Ribonuclease P protein component 4 from the TACK group of archaea poses a mixed chemical problem. The site considered here combines aromatic and aliphatic side chains with exposed backbone and basic residues, so a partner has to cover greasy surface while satisfying the polar groups around it. The structures and binding changes described here all came from computation, and none was confirmed by measurement.

Target sequence: MGFKVKRRRIDKRSVAEELMKLMTLSLNHGGNLKLADRYVELARGLSMKSRVRITKRMKHFICRGCKRVLIPGVTARFRVRTKREKHIAVTCLRCGHIHRRILP

Starting binder sequence: DIEELKDLIETTQMMAENRQSRIENIDDSSEAGRIAIEEGERFVEGANDQIEEFEEALEEMEEEEANQ

A model of the two together, with the target as the first chain:
Amino acid sequence: MGFKVKRRRIDKRSVAEELMKLMTLSLNHGGNLKLADRYVELARGLSMKSRVRITKRMKHFICRGCKRVLIPGVTARFRVRTKREKHIAVTCLRCGHIHRRILP
Amino acid sequence: DIEELKDLIETTQMMAENRQSRIENIDDSSEAGRIAIEEGERFVEGANDQIEEFEEALEEMEEEEANQ
Repeated sequence: MGFKVKRRRIDKRSVAEELMKLMTLSLNHGGNLKLADRYVELARGLSMKSRVRITKRMKHFICRGCKRVLIPGVTARFRVRTKREKHIAVTCLRCGHIHRRILP
Repeated sequence: DIEELKDLIETTQMMAENRQSRIENIDDSSEAGRIAIEEGERFVEGANDQIEEFEEALEEMEEEEANQ
């Protein structure tokens, strides 16, 4: 049996580009939030199936609580604190989940 | 770090620009069109408010880096 057929055409860079396109489409469809959230679902599904990770940059726009898109000023509130410990606090306005991300 | 904030600003700017472009293509002769334009304008305002906050934070971080 072996591995020869199923892995022949997987190009991880091509998959990574497709993930970026799906996340970009999600962010550009703020006027249709259901569609924007569907693009996130597709990106997450592709990432799991292909074992190619969604970039850290793009993951910042996915709520860990409800798995929907975090659009600054629309579906999420981003606060940047720069004084003591630099961080970004993101509140999902749809489910209330709060993310904190340290800026090293 | 500063690069992550710059990326956030760029991404939010892209969202605001794309939304503004879509508003310009909406037919404002119908009530549904006018409502969609108002919603889009609120979207752009919210995104621009966030961009201002991000840019203020970026300036503060850049000043700290320059003073060290």

The 68-residue minibinder lay across the site with two helices. Each candidate was made from the baseline, the best design up to that point, and compared with it.

The F54L/E60A candidate was predicted to bind about as well as the baseline. On the second helix, F54 had rested against target P72, F78 and V80, whereas leucine reached only F78. Alanine gave up the hydrogen bond from E60 to target T82. A new contact between binder L5 and target V80, and a salt bridge from binder E53 to target R79, may have compensated. The baseline stayed.

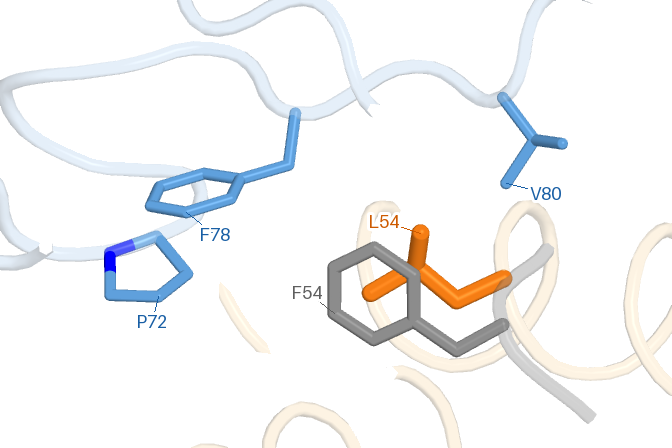
F54L is shown beside target P72, F78 and V80, with the old side chain gray, the new one orange and target residues blue. Dashes in these pictures mark polar contacts in a single prediction; the text counts only contacts that most of the models share.

With E4D/E60S/E64L in the binder, predicted affinity fell. The shorter aspartate lost the salt bridge from E4 to target R101, serine only grazed target T82, and leucine could not replace the pairing of E64 with target K86. These polar links at the edge of the interface probably mattered collectively, although their separate shares were unresolved.

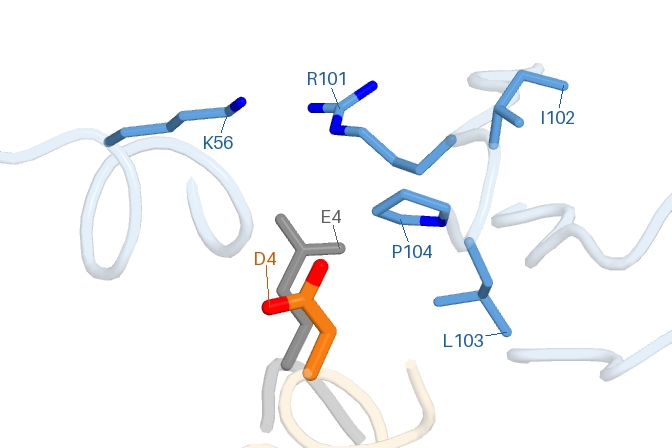
E4D is shown near target R101, L103 and P104.

After D7H, affinity was expected to stay put. Histidine on the first helix still leaned on target R57 but lacked the aspartate's salt bridge. Binder E4 also lost its link to target R101, while binder D1 gained a backbone hydrogen bond to target P104. The charge at position 7 seemed dispensable in this setting, but the replacement was not kept.

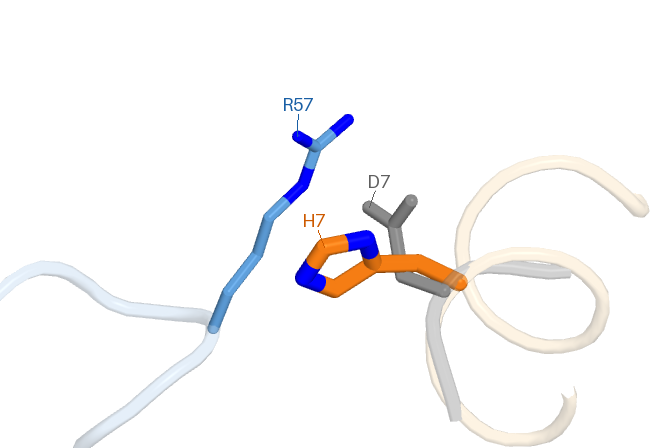
D7H is shown with target R57.

M61T was a predicted loss for binding. Near the end of the second helix, methionine had spread across target T82, K86 and L103. Threonine offered a hydrogen bond to K86 instead, apparently a poor exchange for the reach of a long, flexible, nonpolar side chain.

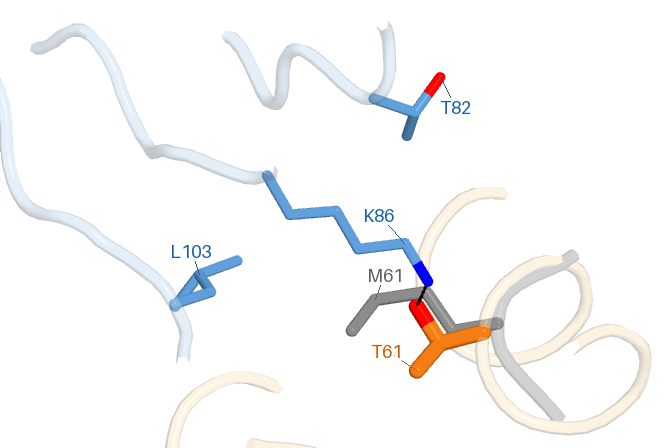
M61T is shown among target T82, K86 and L103.

The computed effect of D1S/E4D/L8A was a large reduction in binding. No reliable bound arrangement emerged, so only the old contacts could be read. D1 had brushed the target's C-terminus, E4 had paired with target R101, and L8 had nestled against target F61 and F78. Shrinking that leucine plausibly hollowed out the interface, but it was not tested alone.

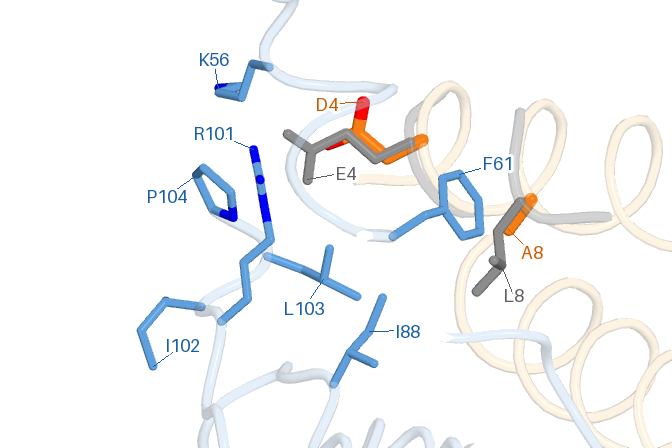
E4D and L8A, laid onto the earlier design's pose, are shown near target F61, I88, R101 and L103.

With N18S, predicted binding held steady. Serine on the first helix still touched target N28 without making the asparagine's hydrogen bond, which suggested that this bond contributed little. The baseline was unchanged.

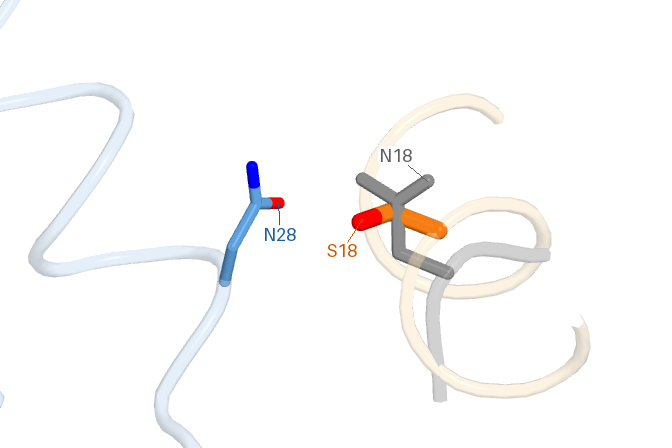
N18S is shown beside target N28.

The E53A candidate was modelled as a weaker binder than the baseline. Alanine removed a salt bridge from the second helix to target R77. Contacts from binder T11 to target F61 and from binder M61 to target T82 also disappeared, so the glutamate may have helped seat the binder as well as supplying charge.

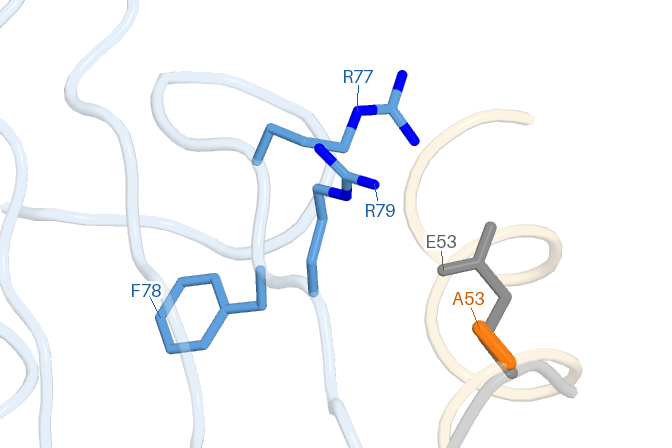
E53A is shown near target R77, F78 and R79.

When T11D went into the binder, predicted affinity rose sharply. Threonine on the first helix had simply lain against target F61. Aspartate preserved that contact and added a salt bridge to target R57, which binder E10 now engaged too, while binder L5 settled onto target V80. Arginine can share its positive charge among several carboxylates, and this acidic cluster probably explained the gain. The candidate became the baseline.

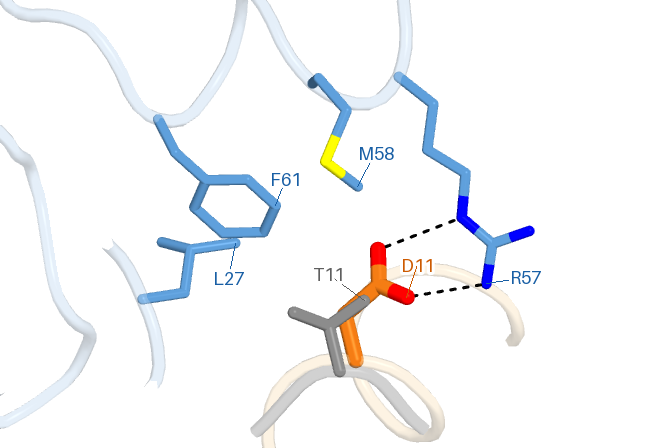
T11D is shown with target L27, R57, M58 and F61.

Following R22F, affinity was expected to remain about the same. The binder's arginine had donated a hydrogen bond to target H29, and phenylalanine found no lasting partner. That peripheral bond was apparently worth little, and the baseline stayed.

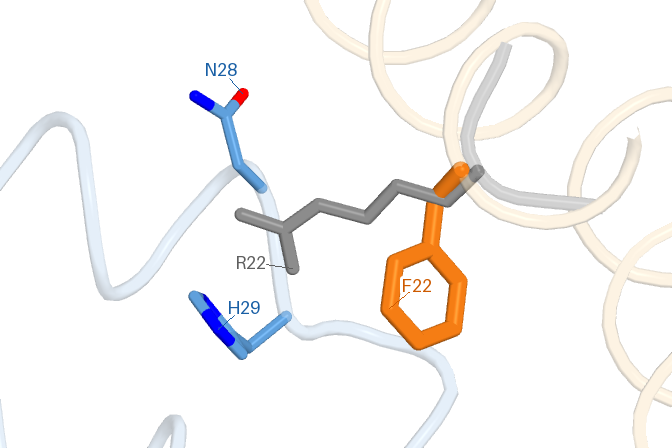
R22F is shown near target N28 and H29.

Q13A/I35K was computed to be a loss for binding. Neither position, one on each helix, touched the target consistently before or after, so the contacts did not explain the result.

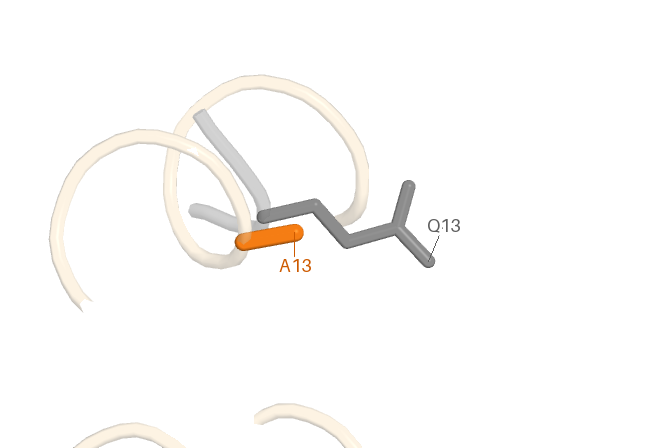
Q13A is shown with no target residue close enough to draw.

The predicted effect of D1Y/Q50Y was a steep reduction, and the candidate had no dependable docked structure. D1 had rested on target P104. Q50, in the second helix, had fitted against target P72, G73 and F78 while hydrogen bonding to the F78 backbone. A rigid tyrosine ring might not fit where that slender amide did, though the terminal replacement could also have contributed.

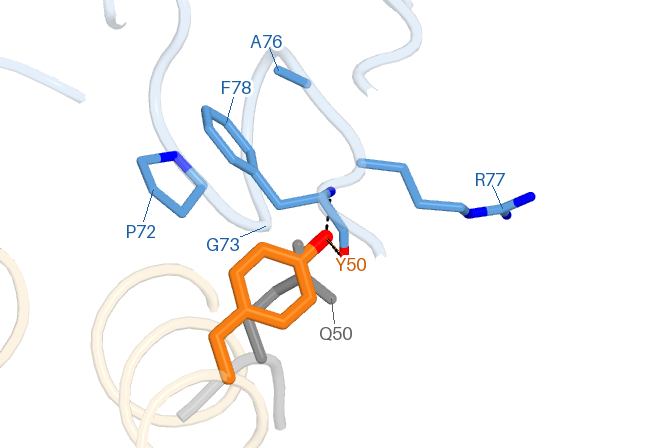
Q50Y is shown beside target P72, G73, R77 and F78.

With D1G/E39D/F54A, modelled binding weakened greatly. Glycine made a backbone hydrogen bond to target P104, and aspartate lost only a glancing contact with target G31. Alanine, however, abandoned target P72 and F78 and scarcely reached V80. This was the likeliest cause: leucine had been tolerated at position 54, but a methyl group would leave much of the hydrophobic patch uncovered.

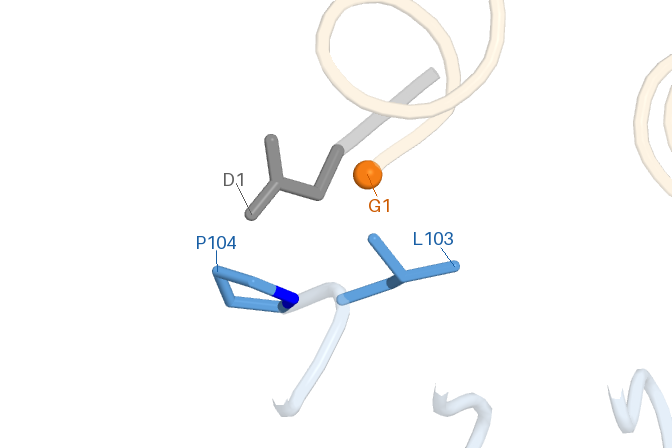
D1G is shown near target L103 and P104.

The N18T/Q50W candidate was predicted to be a far weaker binder, with no trustworthy placement on the target. It removed the amides that had hydrogen bonded to target N28 and the target F78 backbone. Since serine had been acceptable at position 18, suspicion fell mainly on the bulky tryptophan at 50.

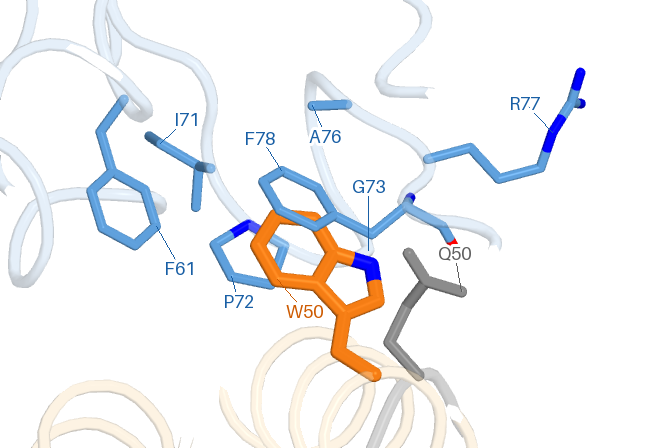
Q50W is shown among target P72, G73, A76 and F78.

When F43M/A47L entered the second helix, predicted affinity rose. F43 had contacted target G30, I71 and V74; methionine retained V74 and shifted toward G31 and L33. Leucine pressed against target P72, which alanine had hardly reached. A flexible side chain beside a larger nonpolar one may have followed these loops more closely, although neither could be credited alone. Both passed into the baseline.

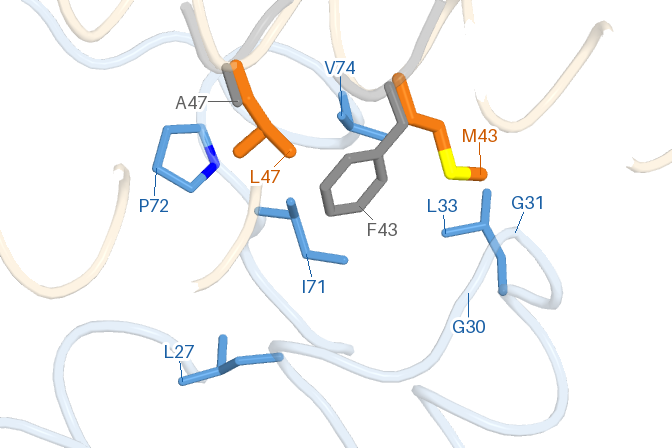
F43M and A47L are shown with target G30, G31, L33, P72 and V74.

After D1G/E3Q/E45R, affinity was expected to increase. Glycine loosened the terminal contact with target P104, and positions 3 and 45 made no steady contact in either form, so the interface offered no clear explanation. The binder became less acidic, which might have eased repulsion within it. All three replacements were carried forward.

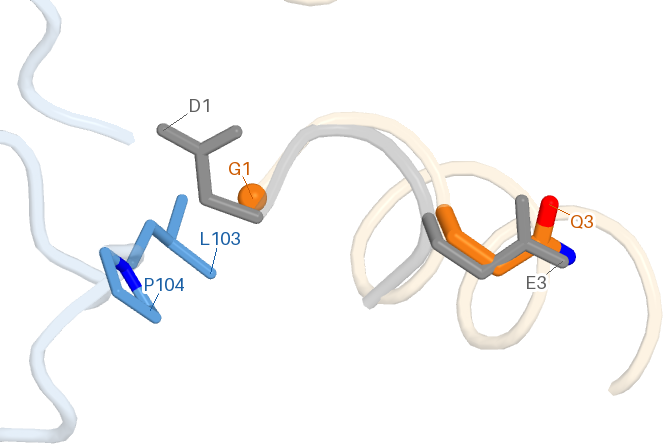
D1G and E3Q are shown near target L103 and P104.

L8M/D11T/A57G was a large predicted loss for binding. Methionine kept target F78 but traded F61 for H60 and I88. Threonine gave up the salt bridge to target R57, and glycine, which also tends to destabilize helices, only skimmed target V80. Binder M15 and N18 lost their hydrogen bonds to target N28 as well. Undoing T11D probably accounted for part of the decline, given its earlier effect alone.

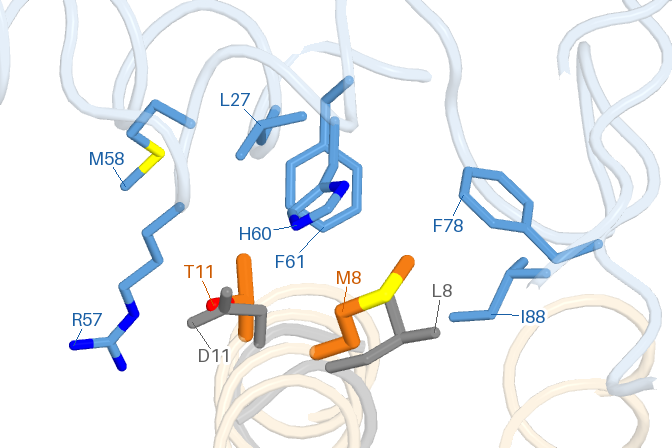
L8M and D11T are shown with target R57, H60, F61, F78 and I88.

The effect of Q50W/F54P on predicted binding was a severe reduction, and no convincing complex formed. Both original side chains had covered target P72 and F78. Tryptophan presumably crowded that surface, while proline, lacking a backbone NH, could have distorted the second helix.

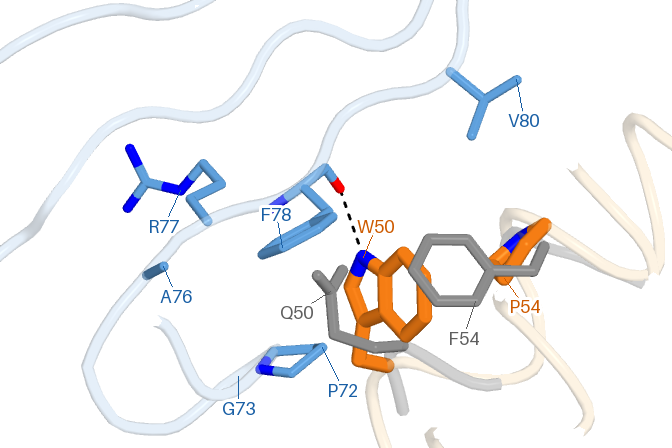
Q50W and F54P are shown near target P72, G73, F78 and V80.

With R22F, now on the updated baseline, computed binding held steady. Arginine had touched target H29 and hydrogen bonded to the target N28 backbone. Phenylalanine lay against target G30 and G31 instead, while binder M43 lost G31. The exchange seemed to bring no net benefit and was not adopted.

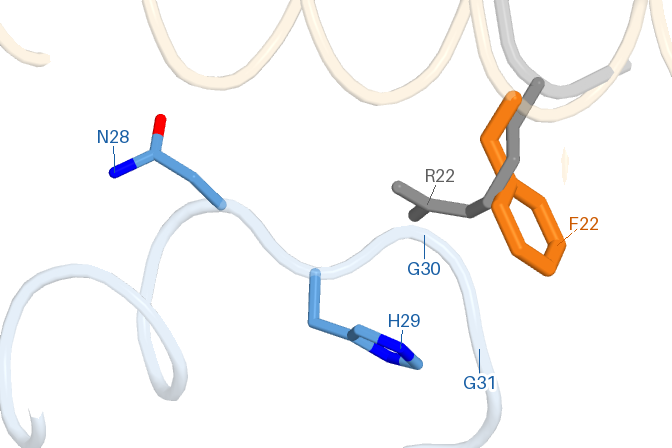
R22F is shown beside target N28, H29, G30 and G31.

The N18D/F54A/E64S candidate was predicted to bind more weakly than the baseline. Aspartate lost the hydrogen bond to target N28, alanine again withdrew from target P72 and F78, and serine forfeited the salt bridge to target K86. New contacts from binder M14 to target T24 and L27 apparently did not make up the difference.

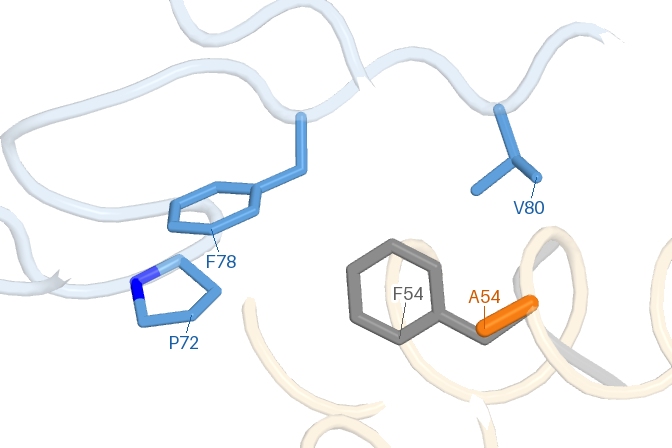
F54A is shown with target P72, F78 and V80.

The best design overall carried D1G/E3Q/T11D/F43M/E45R/A47L. It was predicted to bind far better than the start, with a confidently modelled interface.

Final binder sequence: GIQELKDLIEDTQMMAENRQSRIENIDDSSEAGRIAIEEGERMVRGLNDQIEEFEEALEEMEEEEANQ

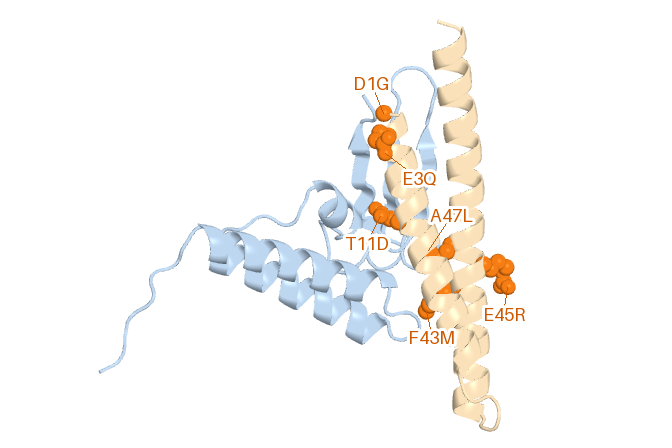
The final complex is shown with the target pale blue, the binder pale orange and side chains that differ from the start as orange spheres.

For this target, the predictions favored a nonpolar center, with binder L8, M15 and F54 covering target F61, P72 and F78. Leucine was tolerated at 54, whereas candidates with alanine at 8 or 54, or proline at 54, fared badly. Methionine at 43 together with leucine at 47 suited the target loops around G31 and P72, and position 61 preferred methionine to threonine. Position 50 appeared to need a slim polar side chain such as glutamine, able to bond to the target F78 backbone; every candidate with an aromatic ring there lost heavily, though always alongside another replacement.

Around that center, the predictions favored well-placed acids, most clearly aspartate at binder position 11 facing target R57. Glutamate at 53 was worth retaining, and possibly at 4 and 64, while positions 7, 18 and 22 allowed some freedom. The changes to avoid were those that emptied the hydrophobic center, crowded position 50 or removed an acid from position 11 or 53.